# Tuning an antibody against a DUF3859 protein

The target is a DUF3859 domain-containing protein from Planctomycetota.

Target sequence, whose residues appear below without a prefix: MAKRKRDIRIRTYGIYTKWDSDSKNLPKVAEITTSVRAVVDVEFGFVASIRGAKNERLEYRIDHPGILDAEGNRRPPFDGVVYVKTNDWNFYLGDTIWEPIADKLGPWHMSIRLGGEVVAEKTFQLYNHESLPG

Starting antibody Fv, with heavy (H:) and light (L:) chains each numbered sequentially: VH: EVQLVESGGGLVQPGGSLKLSCAASGFTFSDFFMNWVRQAPGKGLEWVARIYIKLFKYDTYYADSVKDRFTISRDDSKNTAYLQMNNLKTEDTAVYYCARGPFSEDDRDDYWGQGTLVTVSS VL: QTVVTQEPSLTVSPGGTVTLTCGSSTGASLDNTNVNWVQQKPGQAPRGLIGSTSIRFSGTPARFSGSLLGGKAALTLSGVQPEDEAEYYCLLGIGPFWVFGGGTKLTVL

Here is the predicted structure of the unmutated complex.
Amino acid sequence: MAKRKRDIRIRTYGIYTKWDSDSKNLPKVAEITTSVRAVVDVEFGFVASIRGAKNERLEYRIDHPGILDAEGNRRPPFDGVVYVKTNDWNFYLGDTIWEPIADKLGPWHMSIRLGGEVVAEKTFQLYNHESLPG
Amino acid sequence: EVQLVESGGGLVQPGGSLKLSCAASGFTFSDFFMNWVRQAPGKGLEWVARIYIKLFKYDTYYADSVKDRFTISRDDSKNTAYLQMNNLKTEDTAVYYCARGPFSEDDRDDYWGQGTLVTVSS
Amino acid sequence: QTVVTQEPSLTVSPGGTVTLTCGSSTGASLDNTNVNWVQQKPGQAPRGLIGSTSIRFSGTPARFSGSLLGGKAALTLSGVQPEDEAEYYCLLGIGPFWVFGGGTKLTVL
């Protein structure tokens, strides 16, 4: 049997230009940063290079700073499952900022897991001009 | 090929004003933040200012040494960034570079101009 | 304000290996900081070498590598050539701000 060697690396992270949803291309990074100015329609996250993991179950999670539902309760982390499509695969995990801005300020922890193990993660600090990072 | 070309440098007296330009080509200028960096004779590099893109309402940020005297701006229709320098001091004497921030392995072109010299002297 | 610390000067023999470091004056870790390395040869404009801590720009020779080392950024030159004699700046992206280190003058003897 061929020995499986998986290799997962973050290729890029930060602020991305919004890409055409009809495109099969990854979004194009505009700035490598973990500090993100919170403005509506800003796209942020990371691109992971995933090698040697075809057909594995990838779990992703975005743990937001305290976004509220319509009833004023904290929403659970955003999460889901995808299956790795090839043995040389790129996966974008990210989000786009929406109104209201206030409950999106602060830490956003983004992670992916393979076989229950965290294989890539990054925390972004969303700020506005009144709360500039130091 | 990404190219940044600075212009507008020259000799100016203390208290004077000067406006620098940075003409960009080879990339979608309106998608990228722009920076000015300066280097005084015999000294290291010093970041001066940044201007964001339209999505960020063209927000600007400045080094403390130039705040309230310098204004960065951009004209996306002309692919050009500007640095308006007012109330110039002898310590502002430097070569001024424009720069686009470096990023990912997929877009790994050099993003520095060749610079334009500003001399502030009485 | 964050002060970025680099060795003021280093000397290496041709073919040797040298590592330049870049850290915060407070000792804060650079694990989540966008670190870039910029080369400037005498009389020339700066040239980007490394972005995102470890990613070589186009035209950067493979003998240059970037990494994190104990919470500091490191630029390692393996098999140094005479043309590598230059000043090397690290550049930290901190929120909307760029902060340059003081630069390391690398002498190749």
């Amino acid at each position: 049997m061929a020995k499986r060697k998986r290799d997962i690396r973050i290729r890029t992270y930060g602020i991305y230009t919004k890409w055409d949803s009809d495109s099969k291309n990854l979004p194009k990074v505009a700035e490598i940063t973990t500090s993100v100015r919170a403005v509506v329609d800003v796209e942020f996250g990371f691109v992971a290079s995933i090698r040697g993991a075809k057909n594995e179950r990838l779990e992703y999670r975005i743990d937001h700073p305290g976004i509220l539902d319509a009833e004023g309760n904290r929403r659970p982390p955003f999460d889901g499952v995808v299956y790795v499509k090839t043995n040389d695969w790129n996966f974008y995990l990210g989000d786009t900022i929406w109104e209201p801005i206030a409950d999106k300020l602060g830490p956003w922890h983004m992670s992916i897991r393979l076989g229950g193990e965290v294989v890539a993660e990054k925390t972004f600090q969303l700020y506005n001009h009144e709360s500039l990072p130091g | 090929e990404v190219q940044l070309v600075e212009s507008g440098g020259g000799l100016v007296q203390p208290g004077g004003s000067l406006k620098l330009s940075c003409a960009a080509s080879g990339f979608t200028f309106s998608d990228f933040f722009m920076n000015w960096v300066r280097q005084a004779p015999g000294k290291g590099l010093e970041w001066v200012a940044r201007i964001y893109i339209k999505l960020f309402k063209y927000d600007t940020y400045y080094a403390d040494s130039v705040k309230d005297r310098f204004t960065i701006s951009r004209d996306d229709s002309k692919n050009t960034a500007y640095l308006q320098m007012n109330n110039l001091k002898t310590e502002d004497t430097a070569v001024y570079y424009c720069a686009r921030g470096p990023f990912s392995e997929d877009d790994r072109d050099d993003y520095w101009g060749q610079g334009t010299l500003v001399t502030v002297s009485s | 304000q964050t002060v970025v610390t680099q060795e003021p000067s280093l000397t290496v023999s041709p073919g040797g290996t040298v590592t330049l470091t870049c850290g915060s004056s407070t000792g804060a870790s650079l694990d989540n900081t966008n670190v870039n390395w910029v080369q400037q040869k005498p009389g020339q404009a700066p040239r980007g070498l490394i972005g995102s801590t470890s990613i070589r720009f186009s035209g950067t020779p493979a003998r240059f590598s970037g990494s994190l080392l104990g919470g500091k950024a490191a630029l390692t030159l393996s098999g140094v050539q005479p043309e590598d004699e230059a000043e090397y700046y690290c550049l930290l992206g901190i929120g909307p701000f760029w902060v340059f280190g003081g630069g390391t003058k690398l002498t190749v003897l």

All structures and binding changes here are computed predictions, and none has been checked by experiment.

## 1. L:p.Asn32Asp/L:p.Ser52Ile

Next to the starting design, the L:p.Asn32Asp/L:p.Ser52Ile variant is predicted to bind the target better. In CDR-L1, L:Asn32 makes a backbone hydrogen bond to Thr34, whereas the negatively charged aspartate forms a salt bridge with Lys122. In CDR-L2, the small L:Ser52 only grazes Ile32, while isoleucine rests its larger, nonpolar side chain against Tyr13 and Ile32. Farther away, H:Asp31 gains a salt bridge with Lys28, and H:Tyr52 a hydrogen bond to Glu31.

Both replacements suit their surroundings, but they arrive together, so neither can claim the gain alone. This variant becomes the parent sequence, the best design so far and the base for further replacements.

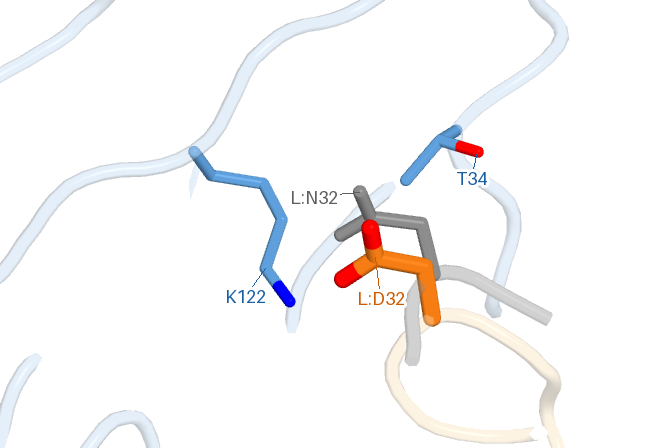
L:p.Asn32Asp beside target Thr34 and Lys122, with the old side chain in gray, the new one in orange and target residues in blue. Each close-up shows one of several predicted models, with close polar atoms joined by dashes; some don't hold up in repeat predictions, and the text doesn't count them.

## 2. H:p.Tyr52Asp

The predicted effect of H:p.Tyr52Asp on binding is roughly neutral. The CDR-H2 tyrosine lies against Glu31 and hydrogen-bonds to it, while the shorter aspartate finds no lasting partner. The H:Asp31 salt bridge with Lys28 also disappears. Meanwhile, H:Leu55 picks up Val39 and H:Tyr61 picks up His129, which may offset the losses. The parent sequence keeps its tyrosine.

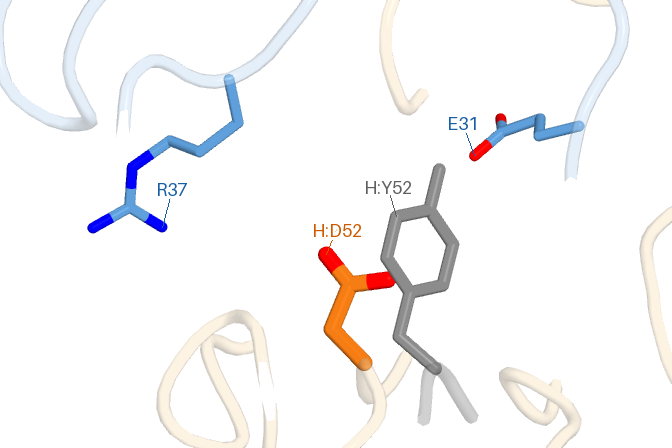
H:p.Tyr52Asp with target Glu31 and Arg37.

## 3. H:p.Thr28Trp/H:p.Tyr52Lys

Under H:p.Thr28Trp/H:p.Tyr52Lys, predicted binding is severely impaired. In the parent sequence, H:Thr28 in CDR-H1 has no stable contact with the target, and H:Tyr52 engages Glu31. The variant cannot be placed reliably on the target, so its contacts are unknown.

Since aspartate is tolerated at H:52, losing the tyrosine is unlikely to be the whole explanation. A positive charge near the target's Arg37 could be to blame, as could the bulky tryptophan. Neither replacement is kept.

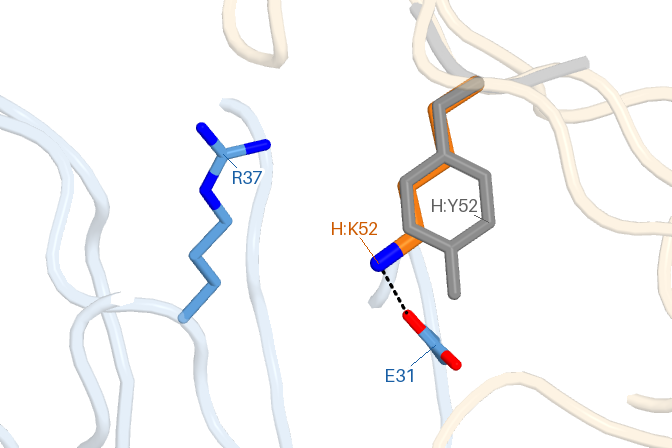
H:p.Tyr52Lys with target Glu31 and Arg37.

## 4. L:p.Gly95Lys

Let's talk about L:p.Gly95Lys. It is predicted to hurt binding badly. L:Gly95 in CDR-L3 just brushes Glu31 and Pro133, and the lysine settles against Ser35. That contact alone doesn't explain so large a drop. Glycine fits tight spaces and allows backbone shapes that other residues resist, so a long, charged side chain may crowd the site or strain the loop. The glycine stays.

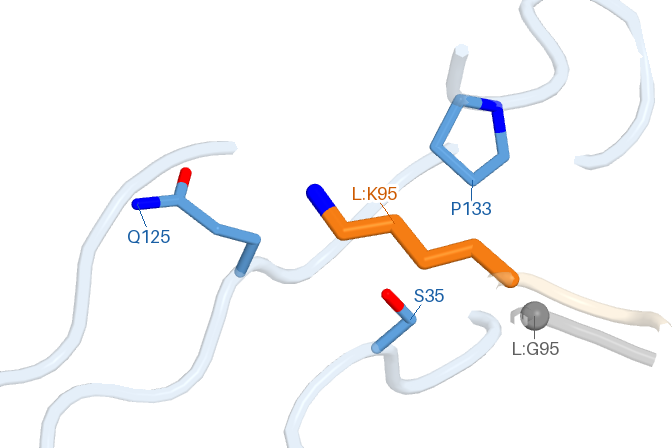
L:p.Gly95Lys among target Ser35, Gln125 and Pro133.

## 5. L:p.Asn34Ile/L:p.Gly95Asn

Modelled engagement of the target falls sharply with L:p.Asn34Ile/L:p.Gly95Asn. In the parent sequence, L:Asn34 in CDR-L1 sits against Ile32, and L:Gly95 lies close to Glu31 and Pro133. No trustworthy bound arrangement emerges for the variant. A branched, nonpolar residue may fit poorly where the amide was, or the loop may again miss its glycine, but this pair cannot separate the two ideas. Both replacements are dropped.

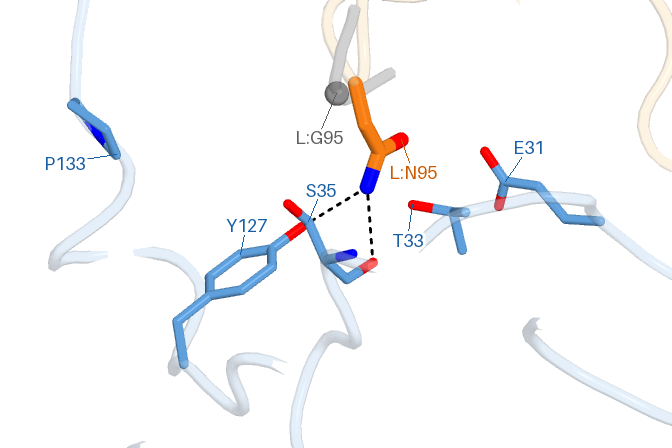
L:p.Gly95Asn with target Glu31, Thr33, Ser35, Tyr127 and Pro133.

## 6. L:p.Asn34Asp

Compared with the parent sequence, the L:p.Asn34Asp variant is expected to bind worse. Aspartate has nearly the shape of asparagine and still leans on Ile32. The heavy chain even adds contacts, H:Phe32 with Lys28 and H:Pro102 with Val29.

The likely cost is chemical: aspartate puts a charge beside a hydrophobic residue and lacks the amide's hydrogen-bond donor. The asparagine is retained.

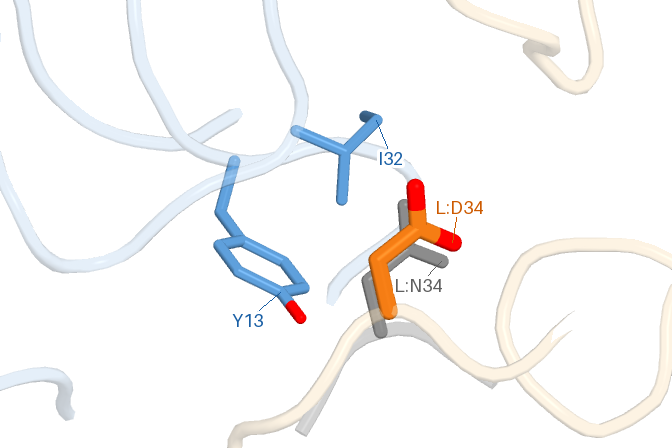
L:p.Asn34Asp next to target Tyr13 and Ile32.

## 7. H:p.Leu55Lys

For H:p.Leu55Lys, the computed effect on binding is unfavorable. The CDR-H2 leucine makes a hydrophobic contact with Val42. Lysine instead lies along Asp41 and hydrogen-bonds to its backbone, and the H:Asp31 salt bridge with Lys28 is lost. A hydrogen bond from a flexible side chain competes with water, so it may be poor payment for a nonpolar contact. The parent sequence is unchanged.

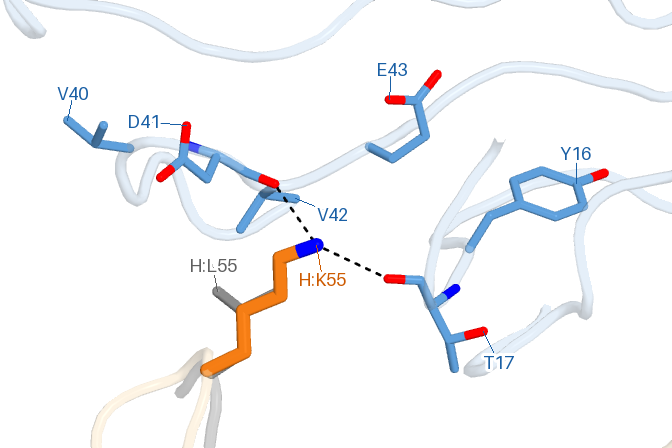
H:p.Leu55Lys with nearby target residues, including Asp41 and Val42.

## 8. L:p.Thr33Phe

Binding under L:p.Thr33Phe is predicted to be impaired. L:Thr33 in CDR-L1 only skims Tyr13, and phenylalanine does no more despite its aromatic ring. The contacts don't explain the decline, though the extra bulk might disturb the neighboring L:Asp32 and L:Asn34. The threonine stays.

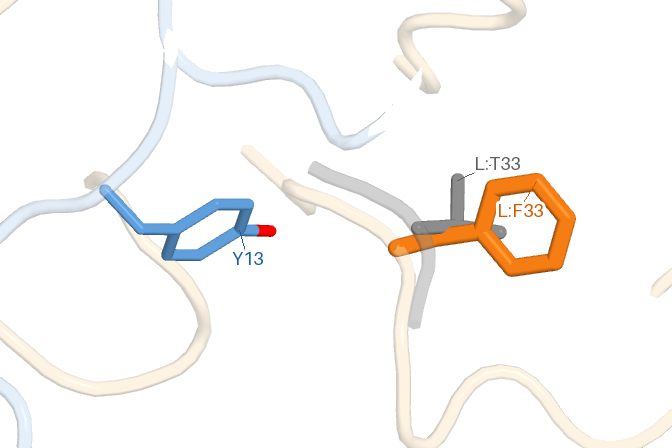
L:p.Thr33Phe beside target Tyr13.

## 9. L:p.Asp32Trp/L:p.Thr33Leu

Now take L:p.Asp32Trp/L:p.Thr33Leu. The pair is expected to hurt binding. Leucine makes fuller contact with Tyr13 than threonine does, L:Asp31 now touches and hydrogen-bonds to the same tyrosine, and H:Tyr61 reaches His129. Tryptophan, however, gives up the salt bridge with Lys122 for a glancing contact with Tyr13, and the H:Asp31 bridge to Lys28 goes too.

The lost charge pairs may outweigh the added packing, or a larger residue at L:33 may be a liability in itself. Neither replacement is carried forward.

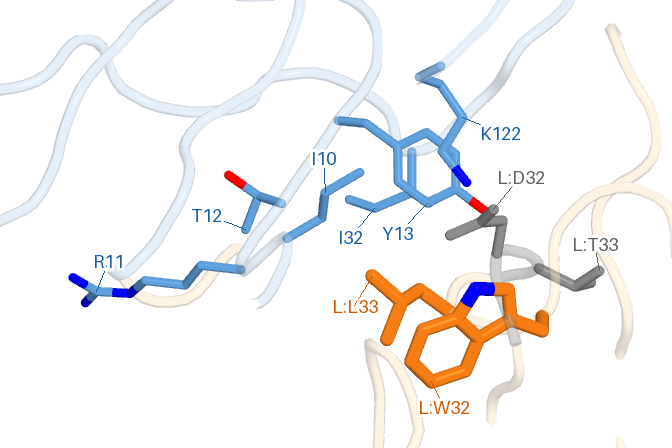
L:p.Asp32Trp/L:p.Thr33Leu, with the old binder overlaid on the new pose, near target residues including Tyr13, Ile32 and Lys122.

## 10. L:p.Asn34Trp

Predicted engagement of the target drops steeply with L:p.Asn34Trp. The compact asparagine fits against Ile32, whereas the tryptophan variant yields no dependable model of the complex. Plausibly there is too little room here for a double ring. The variant is set aside.

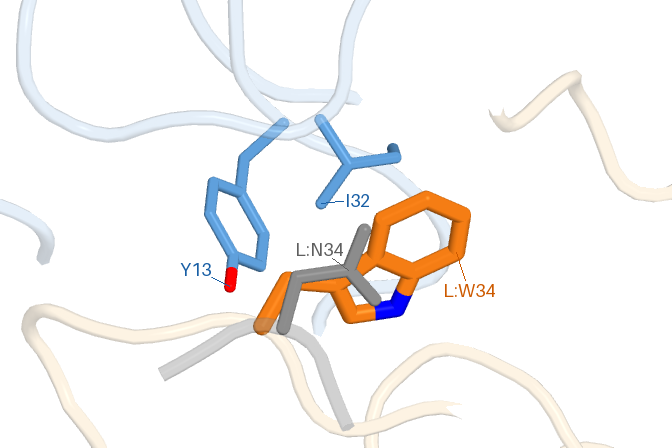
L:p.Asn34Trp with target Tyr13 and Ile32.

## 11. L:p.Asn34His

Next to the parent sequence, the L:p.Asn34His variant is predicted to bind far worse. Histidine keeps the contact with Ile32 and H:Tyr61 gains one with His129, but L:Asp32 loses its salt bridge with Lys122. Even a modest ring may shift CDR-L1 enough to break a neighbor's interaction. Together with the aspartate and tryptophan results, this suggests that L:34 needs a small, neutral side chain, and asparagine remains.

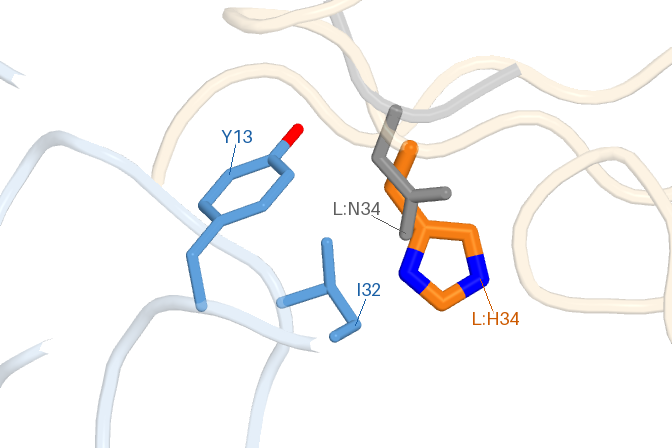
L:p.Asn34His beside target Tyr13 and Ile32.

## 12. H:p.Phe56Leu/H:p.Glu105Asp

The computed effect of H:p.Phe56Leu/H:p.Glu105Asp on binding is favorable. In CDR-H2, H:Phe56 covers Ile15, Arg37 and Val42, and leucine holds on to Ile15 and Arg37. In CDR-H3, H:Glu105 merely rests against Arg11, while aspartate forms a salt bridge with it. Elsewhere, H:Lys57 meets Val39 and L:Pro96 meets Leu132.

The shorter acid may position its charge better, and leucine may let its loop settle closer, but neither is tested alone. Both enter the new parent sequence.

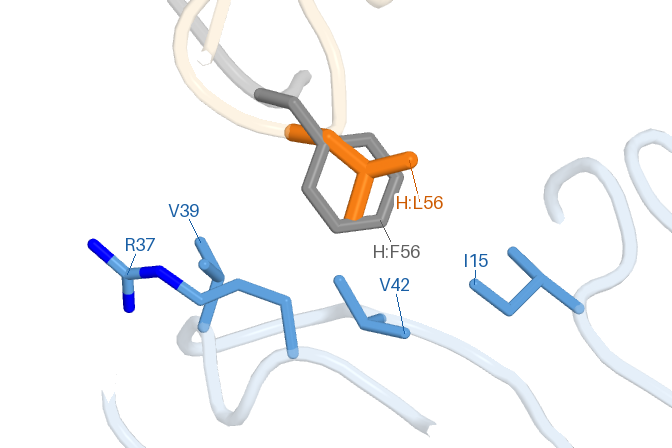
H:p.Phe56Leu among target Ile15, Arg37, Val39 and Val42.

## 13. H:p.Phe103Tyr

Under H:p.Phe103Tyr, predicted binding is essentially preserved. The CDR-H3 phenylalanine has only a marginal contact with Ile32, and tyrosine lies against Val29. The added hydroxyl makes no hydrogen bond to the target, which may be why the swap matters so little. The parent sequence keeps phenylalanine.

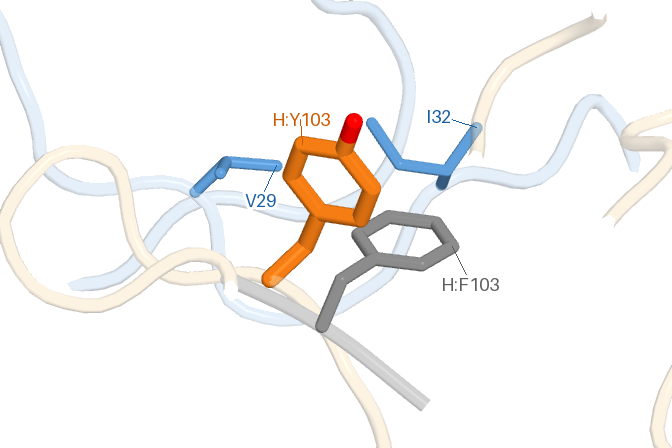
H:p.Phe103Tyr with target Val29 and Ile32.

## 14. H:p.Phe33Leu

Let's turn to H:p.Phe33Leu. It is predicted to help binding. Both residues at this CDR-H1 position sit against Glu31, and the visible difference is that H:Leu56 now reaches Val42. A smaller, more flexible side chain may fit better around Glu31 and let CDR-H2 close in. Because this replacement comes alone, the gain belongs to it, and it joins the parent sequence.

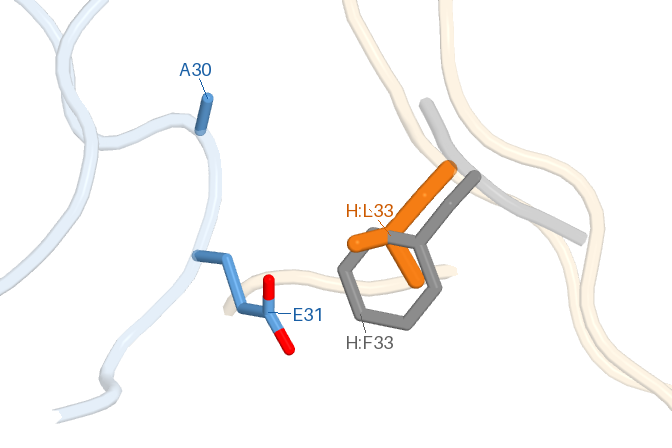
H:p.Phe33Leu next to target Ala30 and Glu31.

## 15. H:p.Asp59Ser/L:p.Gly95Asn

Modelled engagement of the target weakens with H:p.Asp59Ser/L:p.Gly95Asn. In CDR-H2, serine reduces the H:Asp59 salt bridge with Arg37 to a hydrogen bond. L:Gly95 lightly touches Glu31, Thr33 and Ser35, whereas asparagine presses on Ser35 and hydrogen-bonds to Glu31 and Tyr127. L:Ile52 also gains a contact with Thr12.

These additions apparently fail to repay the loss of the charge pair, the glycine, or both. The parent sequence stands.

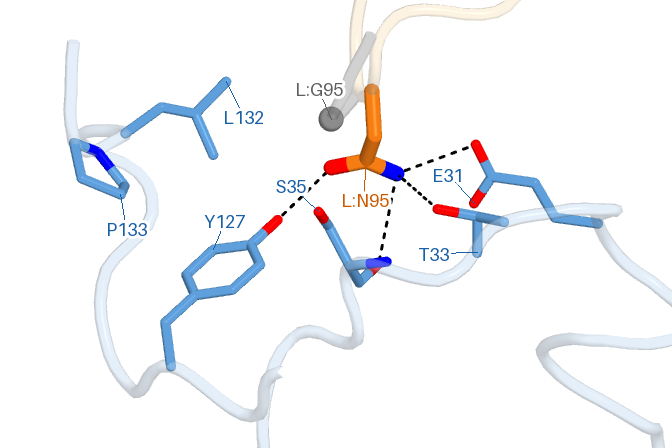
L:p.Gly95Asn with surrounding target residues, including Glu31, Ser35 and Tyr127.

## What this target wants from a binder

The best design overall is variant 14, which carries L:p.Asn32Asp/L:p.Ser52Ile/H:p.Phe33Leu/H:p.Phe56Leu/H:p.Glu105Asp. It is predicted to bind far better than the start, and its interface is modelled with confidence.

Its sequence: VH: EVQLVESGGGLVQPGGSLKLSCAASGFTFSDFLMNWVRQAPGKGLEWVARIYIKLLKYDTYYADSVKDRFTISRDDSKNTAYLQMNNLKTEDTAVYYCARGPFSDDDRDDYWGQGTLVTVSS VL: QTVVTQEPSLTVSPGGTVTLTCGSSTGASLDDTNVNWVQQKPGQAPRGLIGITSIRFSGTPARFSGSLLGGKAALTLSGVQPEDEAEYYCLLGIGPFWVFGGGTKLTVL

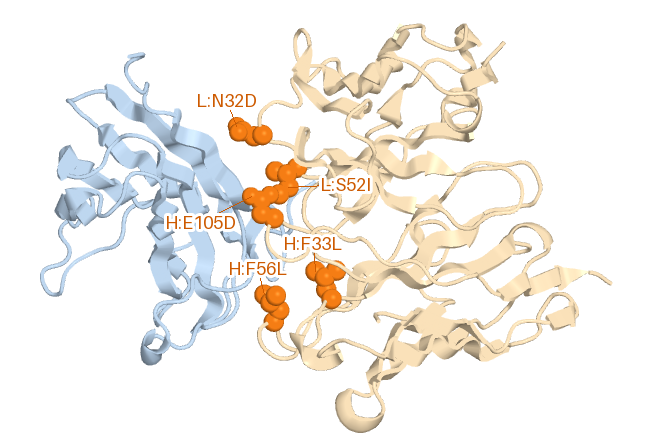
The whole final complex, with the target in pale blue, the binder in pale orange and side chains that differ from the start as orange spheres.

The predictions favor a binder that answers the target's charges. Aspartates face its basic residues: L:Asp32 pairs with Lys122, H:Asp59 with Arg37, and H:Asp105 and H:Asp106 with Arg11. The target's Glu31 takes a salt bridge from H:Arg50 and a hydrogen bond from H:Tyr52, although that tyrosine can give way to aspartate at little predicted cost.

For packing, they favor medium-sized aliphatic side chains: H:Leu33 against Glu31, H:Leu55 against Asp41 and Val42, H:Leu56 across Ile15, Arg37 and Val42, and L:Ile52 on Ile32. The evidence is most direct at H:33 and H:55, which are tested singly. At L:34 they favor asparagine, which in the best design rests on Ile32, hydrogen-bonds to its backbone and makes a backbone hydrogen bond to Tyr13.

The predictions argue against rings or a negative charge at L:34, extra bulk at L:33 and lysine at H:55. They also favor leaving glycine at L:95, since every variant that replaces it fares worse, even when the new side chain adds contacts.